Design review of a minibinder against a Flavisolibacter DUF6916 domain-containing protein

The target is a DUF6916 domain-containing protein from Flavisolibacter.

Target sequence: MEVALQLLTASDFQSQVSKDFSIHFPNEVATAQLVKVVEMPPYANVERKPFSILLQTTQKDHYYQQAIYTIEQPALGSMQIFLVPVECNEAGMQYEAVFS

Starting binder sequence: QLELALEIALNAFKRKEKYYEEMVRELEEELENAESEEEKKRIRKQLQELADYFREWFEEHVAKYFQ

Folding the sequences together gives this model.
């Protein structure tokens, strides 16, 4: 079931911190853990307070470029989210999505 | 490995910087059109918070490569 992204809030994701998300990359379906949700300052003309999420994978010897990927989570459903690789750490590649 | 990690962080920084610049532009336009001192104060606070967010993001994901 596909979810309209503009209806999701930081609170919807906060409930899923430390839980697994499935990310459909071109050559694999990877598991990523939601490690945090960061609310961003509001600005004029926004109906939803902007926020970002950080998704932690175990990808160490490879990563995927920024693009829109299908992401699935049992509580939230199926989402089409633009992910940007932001950090390669000891656990693996970390990706960020911004909901503005 | 370190060079690749830096390249990834700098690409993400470039995207984040464009987002920051766009939001500043929108807030500055709102400030120019503000009708009350209370509204101006709110917008100036939002500009400061946005700057703090961007600095903290940079410190978390980028600054560690420039010791």
């Amino acid at each position: 079931m596909e979810v309209a992204l503009q209806l999701l809030t930081a609170s919807d994701f906060q409930s899923q911190v430390s839980k697994d998300f499935s990310i459909h990359f071109p050559n694999e379906v990877a598991t990523a853990q939601l490690v945090k949700v960061v609310e961003m300052p509001p600005y004029a003309n926004v109906e939803r307070k902007p926020f970002s999420i950080l998704l932690q994978t175990t990808q160490k010897d490879h990563y995927y470029q920024q693009a829109i990927y299908t992401i699935e989570q049992p509580a939230l459903g199926s989402m089409q989210i633009f992910l940007v690789p932001v950090e390669c750490n000891e656990a693996g590649m970390q990706y960020e999505a911004v909901f503005s | 490995q370190l060079e690749l990690a830096l390249e990834i962080a700098l690409n993400a920084f470039k995207r984040k910087e464009k987002y920051y610049e766009e939001m500043v532009r929108e807030l500055e336009e709102e400030l120019e059109n503000a009708e009350s001192e209370e509204e101006k104060k709110r917008i100036r606070k939002q500009l400061q918070e946005l700057a703090d967010y961007f600095r903290e993001w940079f410190e978390e994901h980028v600054a560690k490569y420039f010791q």

All structures and binding effects described here come from computation, and none from measurement.

The first step makes the substitutions I8F, R15V, K16M and H61Y in the starting binder, and predicted binding is much weaker. In the template, meaning the best design so far, I8 nestles against target Y63, P85, V86 and M93, R15 lies on target F82 and V84, K16 forms a salt bridge with target E96, and H61 hydrogen-bonds to target E87. The variant cannot be placed reliably. Crowding by F8 or loss of the salt bridge may contribute.

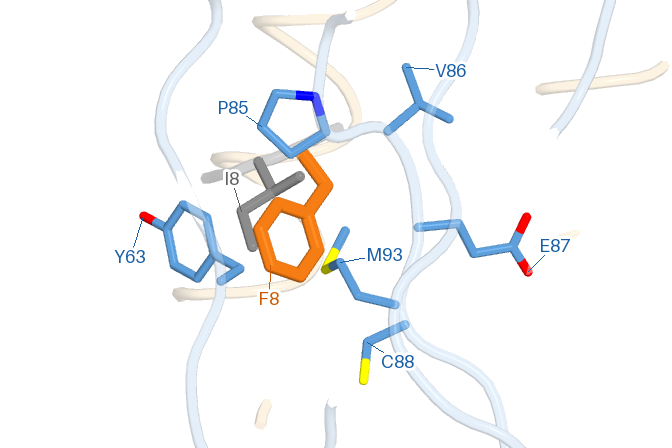
I8F beside target Y63, P85, V86 and M93, with the old side chain in gray, the new one in orange and target residues in blue. These views use one predicted model apiece and draw its polar contacts as dashes; the text follows the consensus of the predictions, so the two can differ.

Next come R15N, M23Q and E26Q, which leave predicted affinity about the same. N15 trades contact with target F82 and V84 for a hydrogen bond to target Q66. Q23 still rests on target Y43, while Q26 only grazes it. These positions appear to tolerate neutral polar side chains.

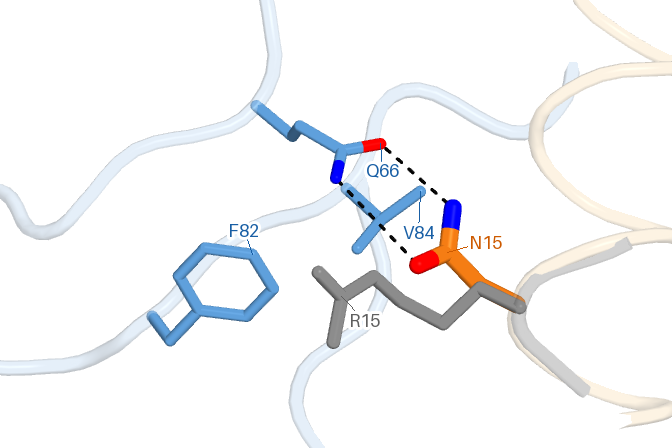
R15N with target Q66, F82 and V84.

With M23I, Y53F and W57H, the binder is predicted to bind far worse. In the template, M23 meets target Y43, Y53 covers target V38, M40 and P41, and W57 hydrogen-bonds to target E96. The smaller histidine may not reach that carboxylate, but the variant's placement is too uncertain to tell.

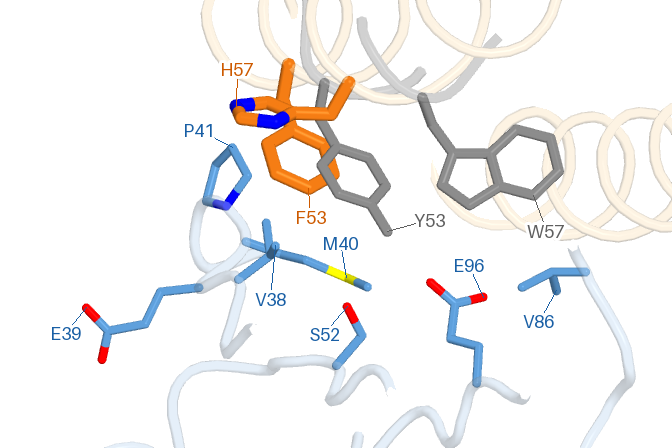
Y53F and W57H near target V38, M40, P41 and E96.

E26Y alone makes no real difference to predicted binding. The tyrosine keeps the contact with target Y43 and adds a hydrogen bond to target N45, while binder L50 loses touch with target P41. The gain and loss may cancel.

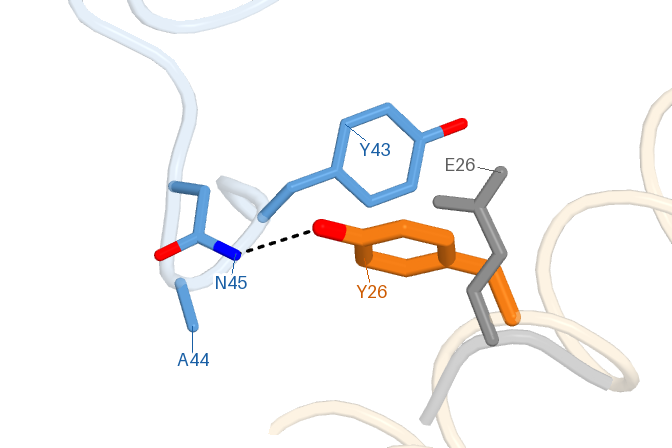
E26Y beside target Y43, A44 and N45.

The combination of I8L, K16P, L27A and Y53V is computed to be highly unfavorable. No dependable complex emerges, but the chemistry suggests reasons. Proline can disrupt the first helix and cannot pair with target E96, while A27 and V53 offer less surface to target Y43 and M40, respectively.

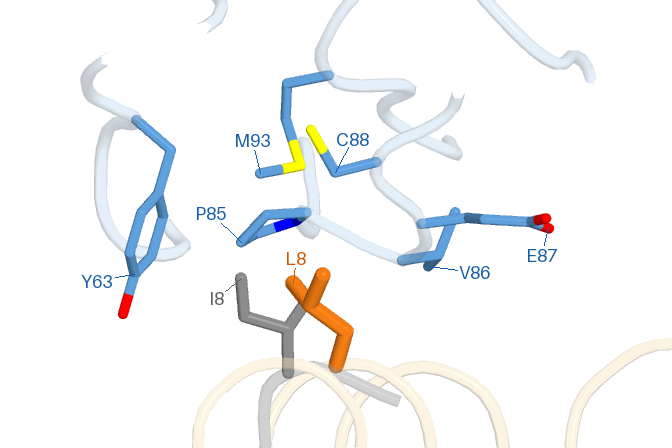
I8L among target Y63, P85, V86 and M93.

The single substitution Y19F is predicted to boost binding. The ring still lies against target M40, V98 and S100, and elsewhere binder E30 gains a hydrogen bond to the backbone of target A44. Plausibly, this largely nonpolar patch suits a ring with no hydroxyl to bury. Y19F enters the template.

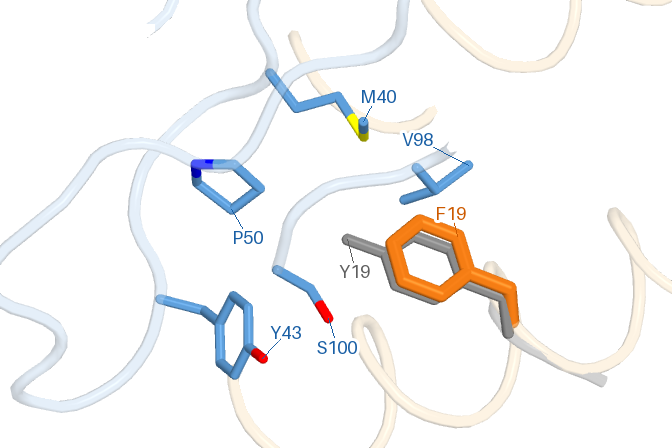
Y19F with target M40, V98 and S100.

After F19M, L27F, E30S and Y53F, predicted affinity is much lower. M19 retains only target V98, losing M40 and S100, and the short S30 gives up the hydrogen bond to target A44. F27 adds target P42 to its contact with Y43, and F53 keeps the tyrosine's partners. The losses at binder positions 19 and 30 are the likeliest causes, though neither is tested alone.

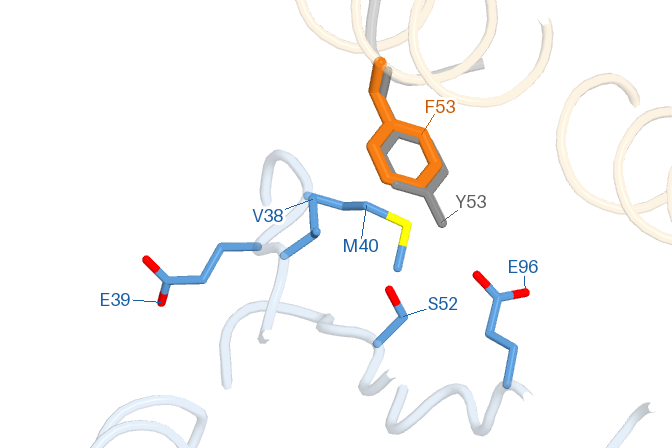
Y53F near target V38 and M40.

E26I leaves predicted binding essentially unchanged. Isoleucine leans on target Y43 as glutamate does, suggesting that this contact needs no charge.

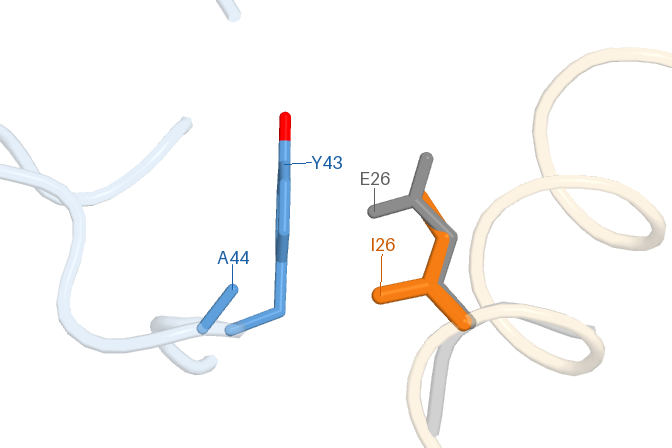
E26I next to target Y43 and A44.

Together, I8Q, Q46V, E49V and W57R are predicted to diminish binding sharply. Glutamine brings a polar group to the hydrophobic site around target V86, and valine cannot reproduce the hydrogen bond from Q46 to the backbone of target P42. Arginine could in principle pair with target E96, but there is no trustworthy complex in which to check.

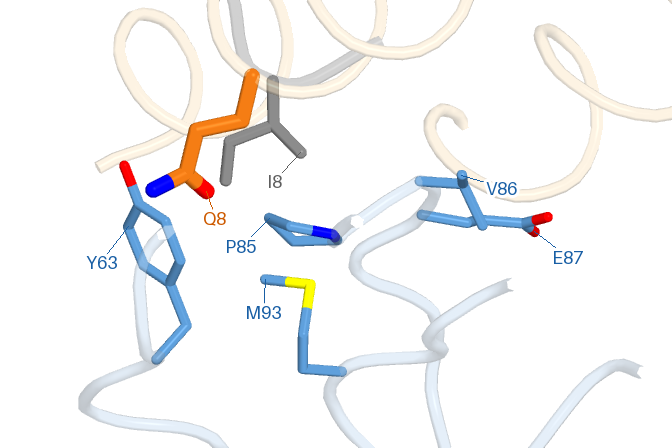
I8Q, with the variant overlaid on the earlier design's pose, near target Y63, P85, V86 and M93.

The next step introduces R15V, L50W and H61R, and predicted binding is stronger. Where L50 meets only target P41, W50 spreads across target M40, P41 and P50 and hydrogen-bonds to the backbone of P41 and P42. R61 stays against target L54, turns the hydrogen bond with E87 into a salt bridge, and hydrogen-bonds to Q94. V15 keeps only target V84, binder Q46 loses its backbone hydrogen bond, and binder I8 loses target M93. Fuller coverage of the loop and the new charge pair probably outweigh these losses, although their shares cannot be separated. All three substitutions are carried forward.

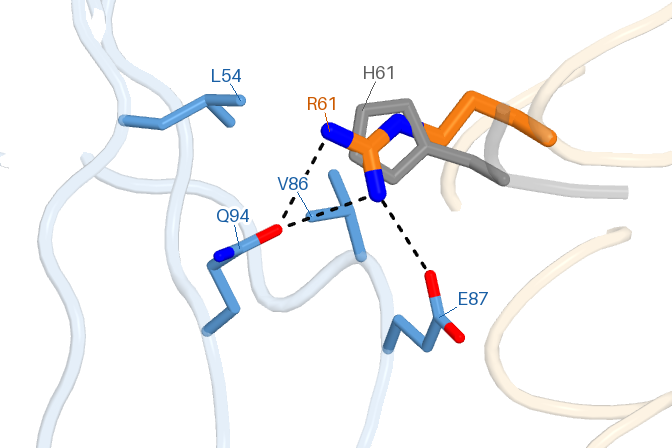
H61R with target L54, E87 and Q94.

I8F, L27I, E49R and E60D yield a design predicted to bind much worse, with no reliable position on the target. Phenylalanine may be too bulky for the space beside target Y63 and V86. The other substitutions could also matter, since they alter side chains facing target Y43, P41 and K36.

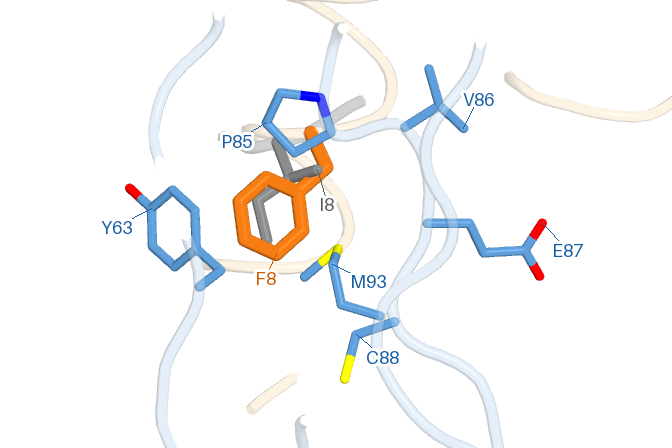
I8F near target Y63, P85 and V86.

Predicted affinity is far lower with E30L, R42S, Y53R and W57F. L30 still touches target A44 but cannot hydrogen-bond to its backbone, and S42 loses the arginine's faint contact there. R53 keeps target P41 but leaves M40. F57 lacks the indole NH that bonds to target E96 and makes no lasting contact, while binder R61 loses target L54 and Q94. The combined loss of hydrogen bonds and nonpolar contact is a reasonable explanation.

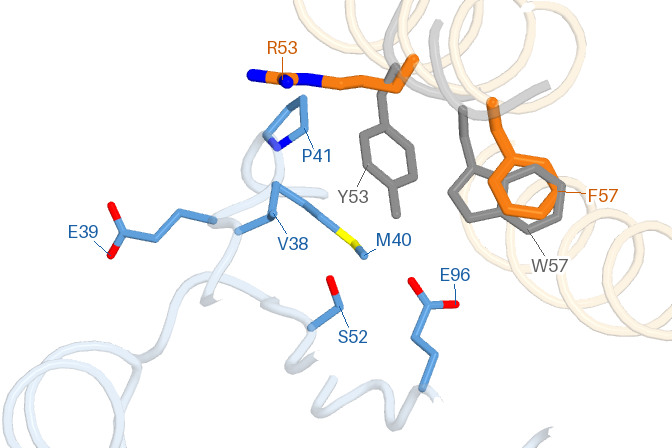
Y53R and W57F near target M40, P41 and E96.

The set I8H, N11S, M23Y and Q46I is computed to be strongly unfavorable. Histidine puts a polar ring against target Y63 and V86, and serine may be too short to replace the hydrogen bond from N11 to target Q66. Both ideas are tentative, because the binder's placement is unresolved.

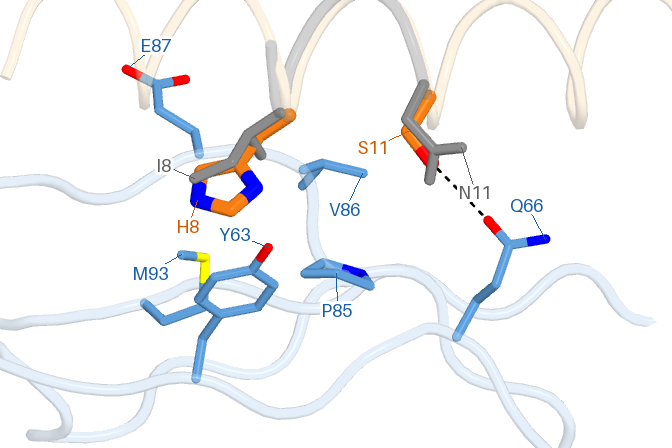
I8H and N11S beside target Y63, Q66 and V86.

With K16R, M23V, Q46L and Y53L, predicted affinity is higher. R16 preserves the salt bridge to target E96 and also lies against V98. V23 and L46 maintain contact with target Y43 and P42, respectively. L53 holds target M40 but not P41, and binder R61 moves off target L54. The added reach of arginine and a more hydrophobic residue beside the target proline may both help, but neither is isolated. All four substitutions join the template.

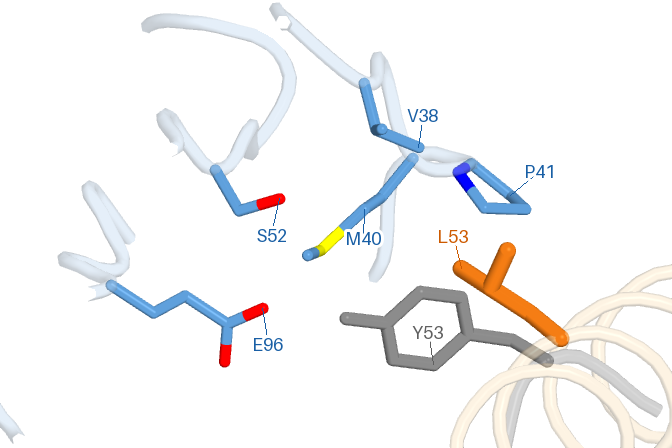
Y53L near target V38, M40 and P41.

A12K, R16Y, L46F and K64Q are predicted to diminish binding greatly, and the resulting complex is too uncertain to interpret. Y16 and Q64 cannot form the template's salt bridges to target E96 and E87. Lysine also puts a long, charged side chain where the small A12 sits against target V86, which may force the helix away.

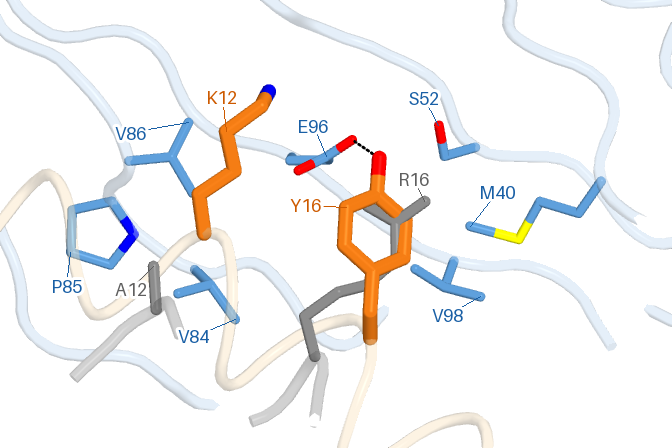
A12K and R16Y near target V86, E96 and V98.

Under E26V, predicted binding holds steady. Valine touches target Y43 and A44 just as glutamate does, further evidence that this position is permissive.

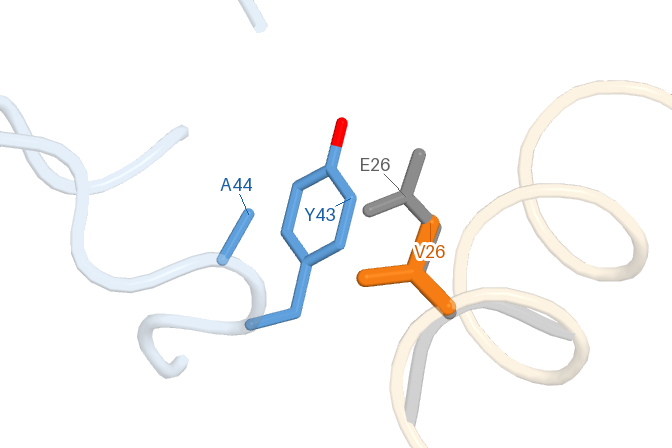
E26V alongside target Y43 and A44.

The substitutions L2Y, V15P, F19Y and R61Y give about the same predicted affinity. Binder position 2 stays clear of the target, and P15 only brushes target Q66 and V84. Y19 keeps target V98 and S100 but loses M40 and Y43. Y61 rests on target V86 and E87 without a salt bridge, and binder E60 leaves target K36 to sit near the like-charged E87. The contacts do not explain why these losses cost so little, and the template is retained.

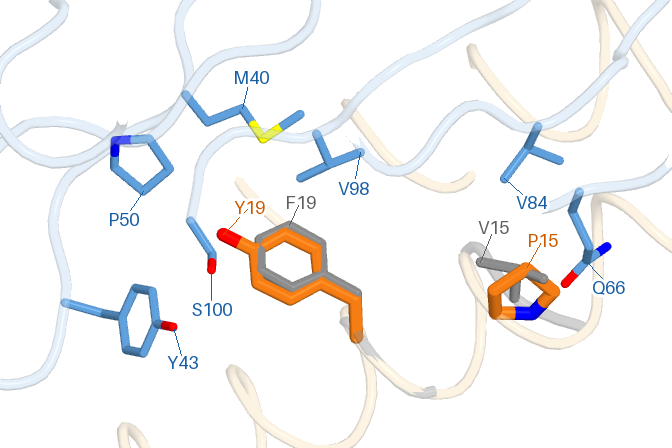
F19Y and V15P with target M40, Y43, Q66, V84 and V98.

The best design overall carries R15V, K16R, Y19F, M23V, Q46L, L50W, Y53L and H61R. It is predicted to bind far better than the starting binder, with a confidently modelled interface.

Final binder sequence: QLELALEIALNAFKVREKFYEEVVRELEEELENAESEEEKKRIRKLLQEWADLFREWFEERVAKYFQ

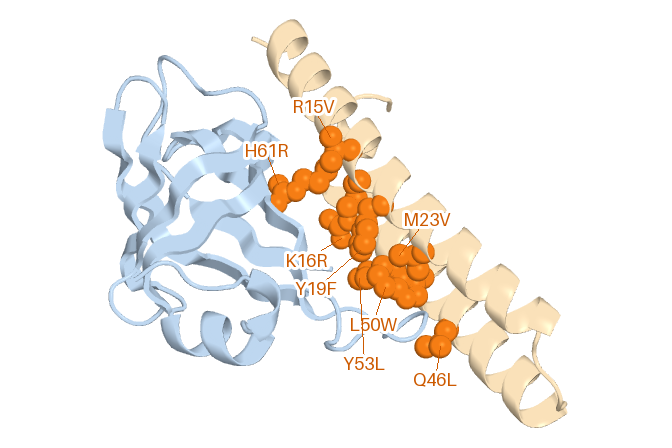
The whole final complex, with the target in pale blue, the binder in pale orange and side chains that differ from the start as orange spheres.

For this target, the predictions favor hydrophobic coverage of the strands and the loop around M40 and Y43, supported by specific polar contacts. Phenylalanine at binder position 19, against target M40 and V98, is the one gain traced to a single substitution. Tryptophan at 50 covers the loop and bonds to its backbone, with aliphatic residues at 23, 27, 46 and 53 nearby. Isoleucine at 8 and a small residue at 12 suit the patch around target V86.

Among polar contacts, the predictions favor arginine at binder position 16 and tryptophan at 57 for target E96, and positive side chains at 61 and 64 for target E87, although tyrosine at 61 is tolerated in one combination. Binder N11, E30 and E60 pair with target Q66, the A44 backbone and K36, respectively. Position 26 accepts varied side chains without gain, and 15 also looks flexible. The changes to avoid are replacing I8 or W57, removing the positive charge at 16, and losing the hydrogen-bonding side chain at 30. Every variant with one of these is predicted to bind far worse, though always alongside other substitutions.